# Mutating an antibody against a Gilliamella tautomerase family protein

A tyrosine on a helix stands out among the glutamines, acidic residues and aliphatic side chains of this site on a tautomerase family protein from Gilliamella. Here an antibody Fv was mutated against that site, and each variant was compared with the baseline, the best design up to that point. All structures were computer models, and all binding outcomes were predictions drawn from them rather than measurements.

Target: MPLIDIYYTNNNFESKRKIIADTVYSSLREILNVKEGAKFIYFHYFKSGDCITPEQLWDISYSNNFIFIKITMNKGRTQQSKLQLYYKIAEQISQQLDISIDDVAICLIENEPVNWSFGGGKMQFVA

Starting antibody: VH: QVQLQESGPGLVAPSQSLSITCTVSGFSLSNLHVNWVRQPPGKGLEWLGMITSSGRTFYNSALKSRLSISKDNSKSQVFLKMNSLHTDDTARYYCAREGYDALGYWGQGTTLTVSS VL: DIVLTQSPASLSASVGETVTITCRASGNIDLFLAWYQQKQGKSPQLLVYSASNLVDGVPSRFSGSGSGTQYSLKINSLQPEDFGSYYCQHFHFRISTFGGGTKLEIK

Computed backbone of the complex, before any changes:
């Protein structure tokens, strides 16, 4: 059950939030076999001046179409499946939003089942 | 459907320049990266270089001084230019779209013969 | 620069046999390796990416494996349509290189 935060600065993506969310979640299901269930997807719009991002990082060129996707989930996925996930998300977002694949950045944060509480002050992932 | 198609001069004299055009469809050059690969007759594949969605270029170090890759996003065309040709440049030249740190979609290739 | 060494350079086998082609890298390539099939007169076709991920539509008798500097492509129960040349490929910071190729001939 991943927690997904999506950060963007291009206000034109406001009308595309559902497409972005569905793409990220379906990629998680297809590549990482995330079970159908609760979606925790948060959109974070930042107006010009509220974000500082480089124009270029190594061989990567960013524009004002930059999207940052932070995914927090339980550990246990392989390097190969993470690479598949990153490319699948980036290619699909690039296609659906008509933006450069370089503008899609992803950070995967893995933690332990004991690090989650979904409510009630309890650890729902711990049997 | 993703397609790539190369077109070039076929026959060129030594010391001249090569220009090959890759015409793409089914994706935008402003969004995805394209690579160039060649294959001399009876020999293996040789990576030549690539152009990114933003227009940055990267080249095989052994050939870098003679290569130039450019594109026109509005025409869906990628261009390979090679200067100072010699007979060892005789090969089939391919363009290919990058994906999954690999080349998933290839053109049919176009043959260049360098001969007097 | 990473150098990929494929072996064997050529291989003859009968239909139904299992064959293994190897690709050795001059340094650790961290699973960033692809395999291609090229039938005579045709463009290369991607079989495997990220060392072990089979492209959709590629027969399950193909499998990729390996880590670090040593990688293999295995073809179980060889079919007549499997003859041709096979290439491994590595990317390194937007720079790519191919192995020298393996020609697979049917006895």
């Amino acid at each position: 059950m991943p927690l997904i935060d999506i950060y963007y600065t291009n206000n034109n993506f406001e009308s595309k939030r559902k497409i972005i969310a569905d793409t990220v979640y379906s990629s998680l299901r297809e590549i990482l076999n995330v079970k159908e269930g609760a979606k925790f997807i948060y959109f974070h719009y930042f107006k010009s001046g509220d974000c500082i991002t480089p124009e270029q990082l190594w061989d990567i060129s960013y524009s004002n179409n930059f999207i940052f996707i932070k995914i927090t989930m339980n550990k246990g996925r392989t390097q190969q499946s993470k690479l598949q996930l990153y490319y699948k998300i980036a290619e699909q977002i690039s296609q659906q939003l008509d933006i450069s694949i370089d503008d899609v950045a992803i950070c995967l944060i893995e933690n332990e089942p004991v690090n989650w509480s979904f409510g009630g002050g309890k650890m729902q992932f711990v049997a | 459907q993703v397609q790539l198609q190369e077109s070039g001069p076929g026959l060129v004299a030594p010391s001249q320049s090569l220009s090959i055009t890759c015409t793409v469809s089914g994706f935008s050059l402003s969004n995805l990266h394209v690579n160039w690969v060649r294959q001399p007759p009876g020999k293996g594949l040789e990576w030549l270089g690539m152009i990114t969605s933003s227009g940055r270029t990267f080249y095989n170090s052994a050939l870098k001084s003679r290569l130039s890759i450019s594109k026109d996003n509005s025409k869906s065309q990628v261009f390979l230019k090679m200067n100072s040709l010699h007979t060892d440049d005789t090969a089939r030249y391919y363009c290919a779209r990058e994906g999954y740190d690999a080349l998933g979609y290839w053109g049919q290739g176009t043959t260049l013969t360098v001969s007097s | 620069d990473i150098v990929l060494t494929q072996s064997p350079a050529s291989l003859s086998a009968s239909v139904g046999e299992t064959v293994t082609i190897t690709c050795r890298a001059s340094g650790n390539i961290d699973l960033f390796l692809a395999w291609y099939q090229q039938k005579q007169g045709k463009s290369p076709q991607l079989l495997v990416y990220s060392a072990s991920n089979l492209v959709d539509g590629v027969p399950s008798r193909f499998s990729g494996s390996g880590s670090g500097t040593q990688y293999s492509l295995k073809i179980n129960s060889l079919q007549p349509e499997d003859f041709g040349s096979y290439y491994c490929q590595h990317f390194h910071f937007r720079i790519s290189t191919f192995g020298g190729g393996t020609k697979l001939e049917i006895k």

Numbering runs sequentially along each chain. At the start, heavy-chain Y100 rested against the tyrosine, target Y87. Other heavy-chain residues reached the target loops around D59 and S100, while the light chain lay along target Q79 to Q84.

## 1. Heavy-chain R56I with light-chain D30N/F32I

With these mutations, the complex was predicted to form far less readily. Heavy-chain R56 had hydrogen-bonded to the backbone of target W58 and D59, which an isoleucine side chain cannot do. Light-chain D30 had bonded through its backbone to target Q79, and light-chain F32 had leaned on target L83. The variant could not be placed reliably, leaving its new contacts unknown.

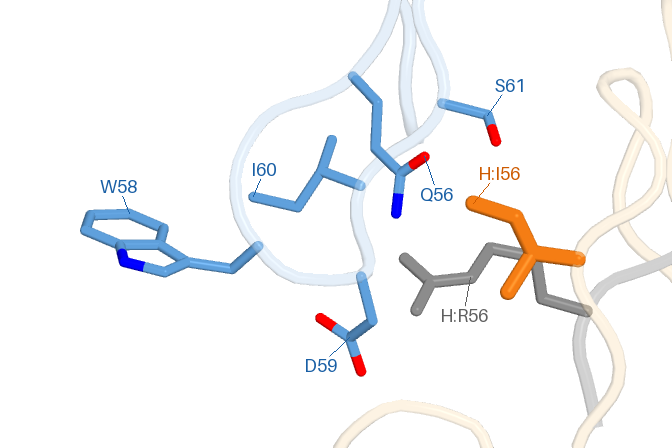
Heavy-chain R56I is shown near target Q56, W58 and D59, with the old side chain gray, the new one orange and target residues blue. Each close-up shows one of several predicted models, with close polar atoms joined by dashes; the text counts only contacts that most of the models share.

## 2. Heavy-chain T52S/F58Y/G99W

The prediction placed this variant far above the baseline. The hydroxyl of heavy-chain Y58 added a hydrogen bond to target D59 while the ring kept its packing. Heavy-chain W99 laid a broad ring against target Y87, which glycine had only grazed. Heavy-chain position 52 had no consistent contact before or after.

Nearby, heavy-chain Y100 gained contact with target Q84, and heavy-chain D101 with target L83. Either aromatic mutation, or both, could explain the improvement. All three mutations entered the baseline.

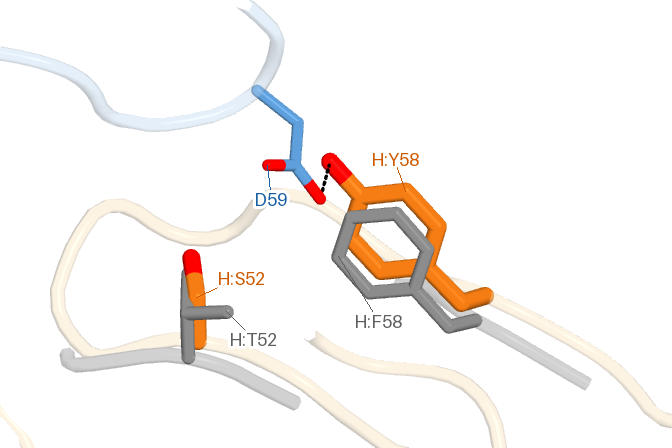
Heavy-chain F58Y and T52S are shown with target D59.

## 3. Light-chain D30E/R94N

This pair left the antibody's predicted hold on the target far looser. Light-chain R94 had formed a salt bridge with target D102, and a short, neutral asparagine cannot replace that charge. This seemed a likelier cause than lengthening light-chain D30, whose bond to target Q79 used the backbone, but no dependable pose emerged to check.

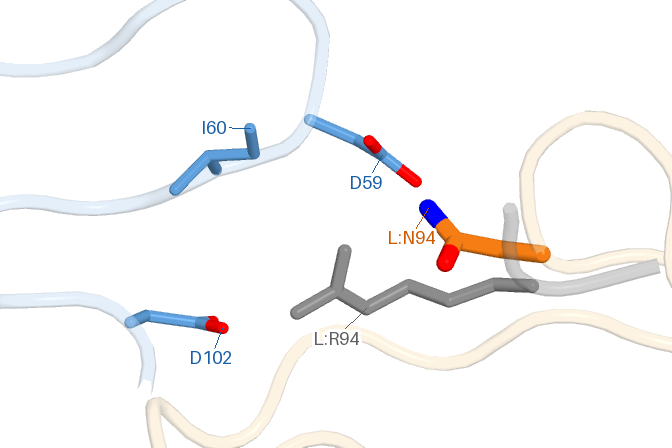
Light-chain R94N is laid onto the earlier design's pose beside target D59, I60 and D102.

## 4. Heavy-chain N31D/Y58F/E98S

Introduced into the baseline, these mutations produced a large loss in predicted binding, with no clear pose. Heavy-chain N31 had hydrogen-bonded to target D98 and fitted along target I99 to I101, so an aspartate there may have been repelled by the neighbouring acid. Heavy-chain Y58F also removed the hydroxyl that bonded to target D59. Heavy-chain E98 had only brushed target Y87.

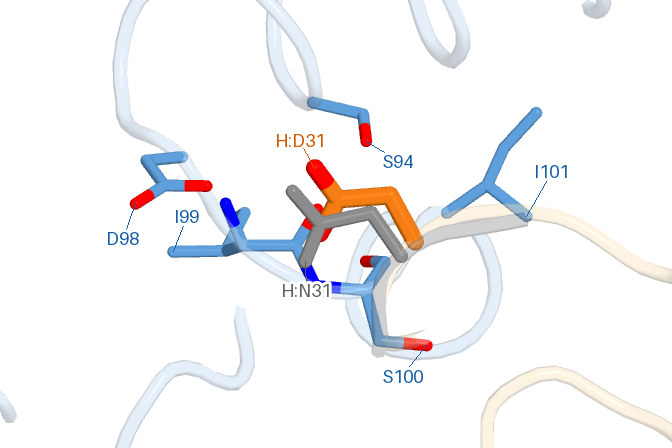
Heavy-chain N31D is laid onto the earlier design's pose beside target D98 to I101.

## 5. Heavy-chain N31M with light-chain F93N

Upon these mutations, the modelled complex formed much less readily. Heavy-chain M31 kept the backbone bond to target I101 but lost asparagine's hydrogen bonds to target D98 and S100. Light-chain F93 had packed against target D59 and I60, whereas the smaller asparagine scarcely reached D59. The pose shifted, and heavy-chain D101 lost contact with target L83. Either mutation could have been responsible.

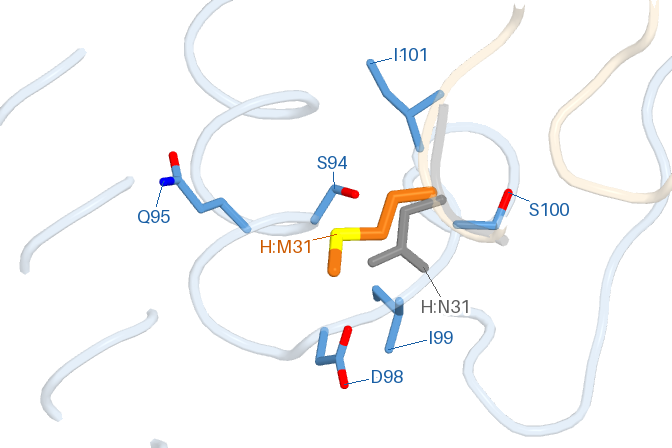
Heavy-chain N31M is shown with target S94, Q95 and D98 to I101.

## 6. Light-chain Y49T/R94H

In computed binding, this pair fell far below the baseline. Light-chain Y49, a framework residue, had packed against and hydrogen-bonded to target Q84, and threonine appeared too short to do either. Light-chain H94 lost the salt bridge to target D102 and merely skimmed target D59. At target L83, light-chain F32 gained contact as heavy-chain D101 lost it.

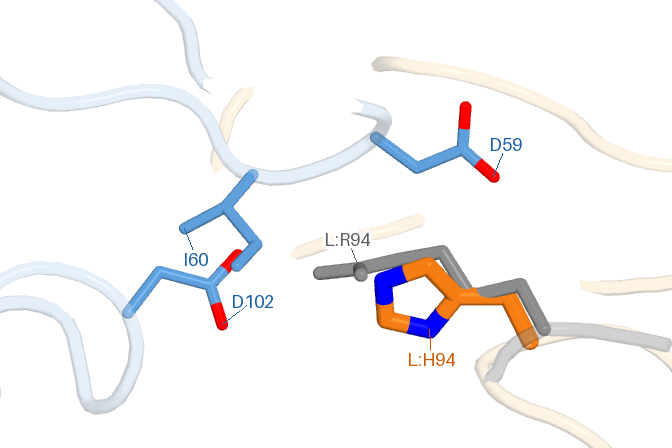
Light-chain R94H is shown with target D59, I60 and D102.

## 7. Heavy-chain S53D with light-chain S52N

Replacing these serines left the expected hold far looser. Heavy-chain S53 had hydrogen-bonded to target S100, and light-chain S52 to target Q80. The variant had no trustworthy pose, but the aspartate plausibly brought negative charge too near target D102.

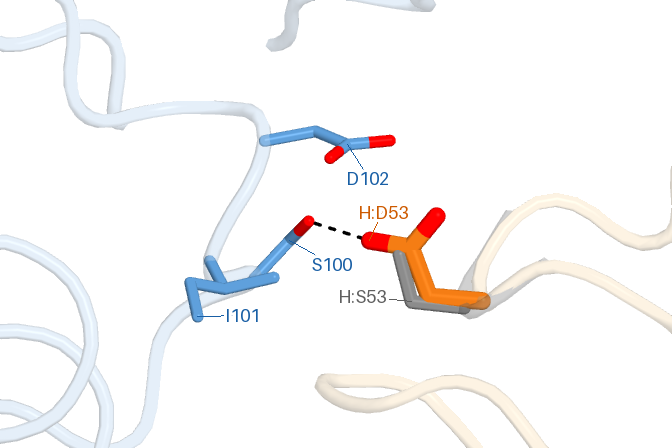
Heavy-chain S53D is shown with target S100, I101 and D102.

## 8. Heavy-chain R56K with light-chain F91Y

Added to the baseline, these mutations produced a gain in predicted binding. Heavy-chain K56 hydrogen-bonded to target Q56 just as arginine had, and light-chain position 91 made no lasting target contact with either ring. The contacts did not explain the gain. Both mutations were carried forward.

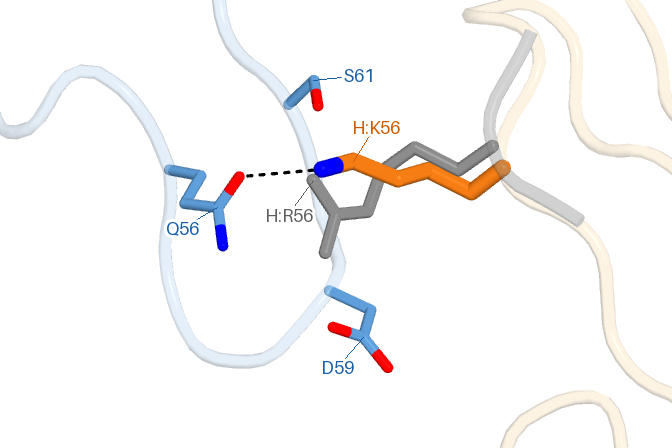
Heavy-chain R56K is shown with target Q56, D59 and S61.

## 9. Heavy-chain L32Y/W99G

With this pair, the complex was predicted to form far less readily, and its pose was uncertain. Heavy-chain L32 had made a hydrophobic contact with target I101, where tyrosine may have been too bulky. Heavy-chain W99 by now touched target Y87 and E91 only lightly, but glycine could have made its loop more flexible.

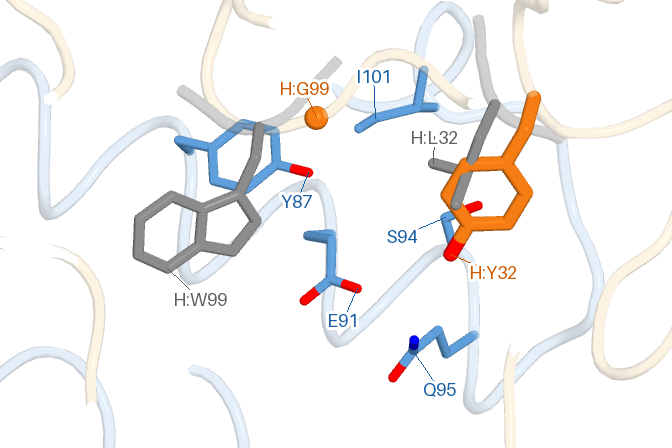
Heavy-chain L32Y and W99G are shown with target Y87, E91 and I101.

## 10. Heavy-chain H33N/E98W with light-chain R94H

Modelling put this variant far below the baseline and gave it no reliable placement. Two partners of target D102 changed at once: heavy-chain H33, which had hydrogen-bonded to it while packing against target I101, and light-chain R94, which had supplied the salt bridge. Heavy-chain E98, whose backbone had bonded to target Y87, also became much bulkier. Disruption around target D102 was a reasonable but unproven explanation.

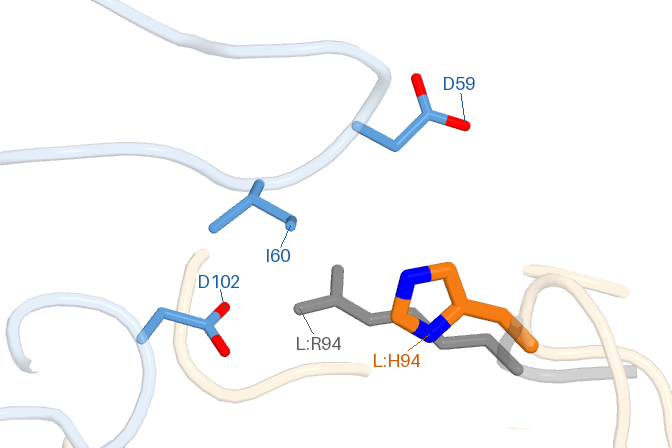
Light-chain R94H is laid onto the earlier design's pose near target D59, I60 and D102.

## 11. Heavy-chain W99G with light-chain L31I

These mutations left the predicted grip much looser, with no convincing pose. Light-chain L31 had rested against target Q79 and Q80. Isoleucine is the same size but branches nearer the backbone, a small change beside the removal of the whole heavy-chain W99 side chain. This variant alone could not separate the two effects.

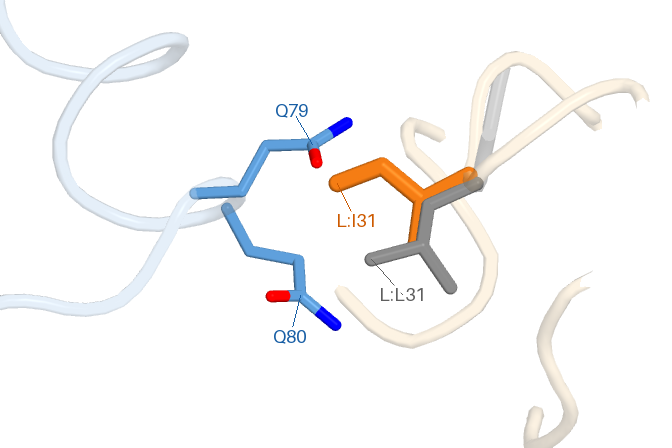
Light-chain L31I is laid onto the earlier design's pose beside target Q79 and Q80.

## 12. Light-chain L31I

Introduced alone, L31I produced essentially no net change in predicted binding and was not kept. Isoleucine preserved the packing against target Q79 and Q80. Light-chain D30 now bonded to target Q79 through its side chain instead of its backbone, and light-chain S52 lost its bond to target Q80.

This pointed to heavy-chain W99G as the cause of the previous variant's loss. Given its light contacts, the tryptophan may have served mainly to shape its loop.

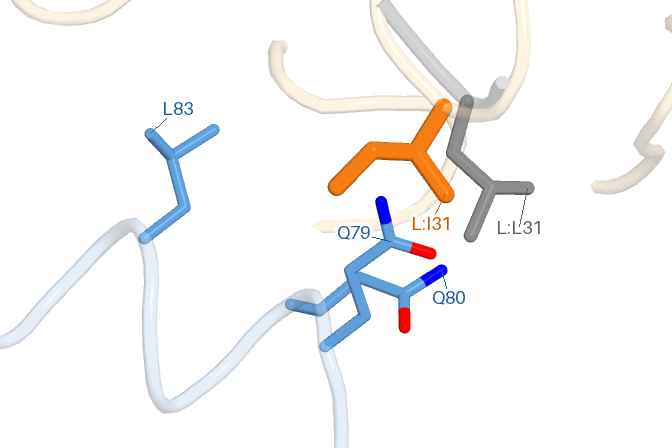
Light-chain L31I is shown with target Q79, Q80 and L83.

## 13. Heavy-chain L32F/W99G/D101L

Upon these mutations, the modelled complex formed far less readily. Several contacts actually appeared: heavy-chain F32 added target E91, S94 and Q95, heavy-chain L101 added target Y87, and heavy-chain K56 bonded to target S61.

However, heavy-chain G99 hardly touched target Y87, heavy-chain Y100 lost its packing against target Q84 and Y87, and light-chain N53 parted from target Q84. This fitted the idea that the tryptophan positioned the neighbouring tyrosine, and showed that new contacts need not mean a better design.

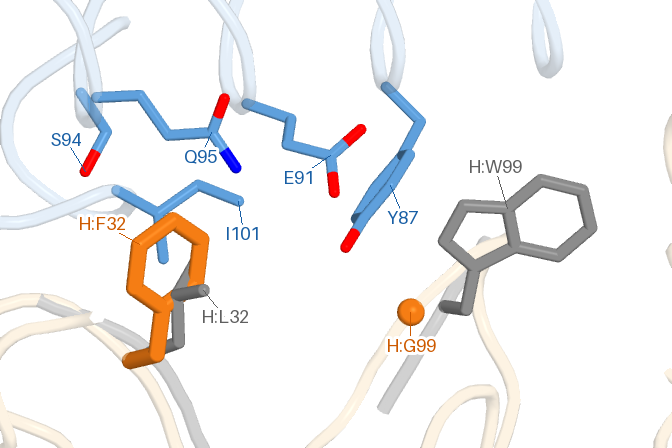
Heavy-chain L32F and W99G are shown with target Y87, E91, S94, Q95 and I101.

## 14. Heavy-chain N31R/S54T with light-chain N53D

The prediction placed this variant about level with the baseline, which stayed unchanged. Heavy-chain R31 kept the backbone bond to target I101, hydrogen-bonded to target S94 and formed a salt bridge with target E91, but heavy-chain R97 lost its own bridge to that glutamate. Heavy-chain T54 traded a hydrogen bond for packing at target S61, while light-chain D53 did the reverse at target Q84. Gains and losses may have cancelled.

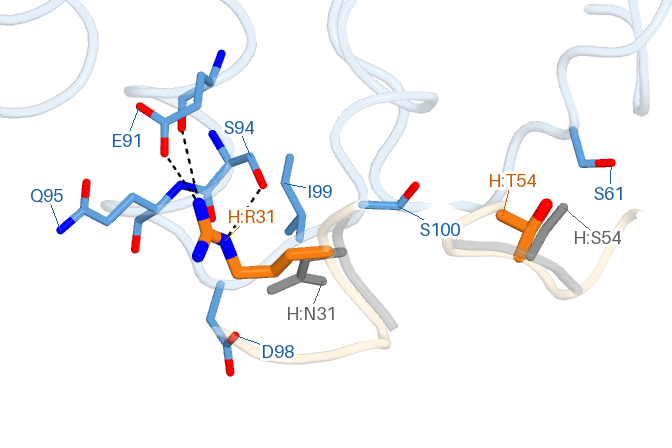
Heavy-chain N31R and S54T are shown with target S61, E91, S94 and D98.

## 15. Light-chain N53L

N53L left the predicted hold tighter and was kept. Asparagine had packed against target Q84 alone, whereas leucine spanned target Q80 and Q84. Heavy-chain Y100 also gained contact with target L83. Glutamine has a hydrocarbon stem beneath its polar tip, which may explain why a nonpolar side chain suited this spot.

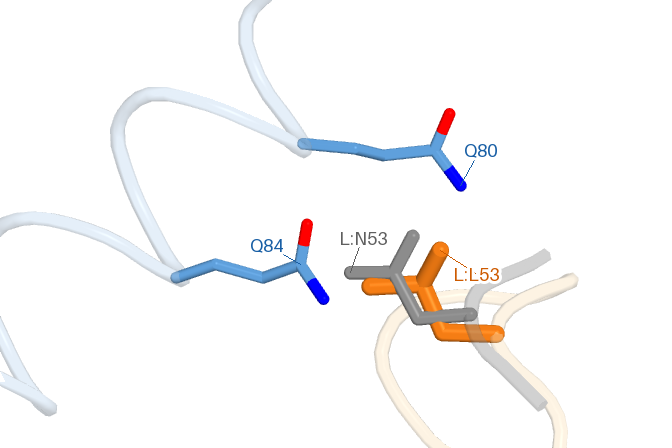
Light-chain N53L is shown with target Q80 and Q84.

## The resulting design

The best design was variant 15, carrying heavy-chain T52S/R56K/F58Y/G99W and light-chain N53L/F91Y. Its interface was modelled with confidence, and its predicted binding was far better than that of the start.

Final antibody: VH: QVQLQESGPGLVAPSQSLSITCTVSGFSLSNLHVNWVRQPPGKGLEWLGMISSSGKTYYNSALKSRLSISKDNSKSQVFLKMNSLHTDDTARYYCAREWYDALGYWGQGTTLTVSS VL: DIVLTQSPASLSASVGETVTITCRASGNIDLFLAWYQQKQGKSPQLLVYSASLLVDGVPSRFSGSGSGTQYSLKINSLQPEDFGSYYCQHYHFRISTFGGGTKLEIK

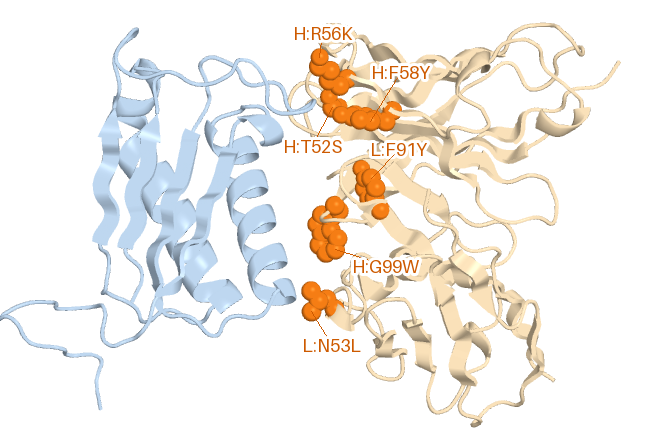
The whole final complex is shown with the target pale blue, the antibody pale orange and side chains that differ from the start as orange spheres.

## What this target wants

Along the target helix from Q79 to E91, the predictions favored aromatic and aliphatic packing: tryptophan at heavy-chain 99, tyrosine at heavy-chain 100 and leucine at light-chain 53. Light-chain Y49 supplied a hydrogen bond to target Q84, and heavy-chain R97 a positive charge for target E91.

Around the other target acids, they favored hydrogen-bond donors and positive charge: heavy-chain Y58 for target D59, heavy-chain N31 for target D98, and heavy-chain H33 with light-chain R94 for target D102. Heavy-chain S53 and K56 added polar contacts, while heavy-chain L32 and light-chain F93 covered the hydrophobic target I101 and I60, respectively.

The predictions argued against glycine at heavy-chain 99, replacing light-chain R94, and acids at heavy-chain 31 or 53. The evidence was most direct for light-chain L53 and heavy-chain W99, since the other preferences rested on modelled contacts and on mutations tested in combination.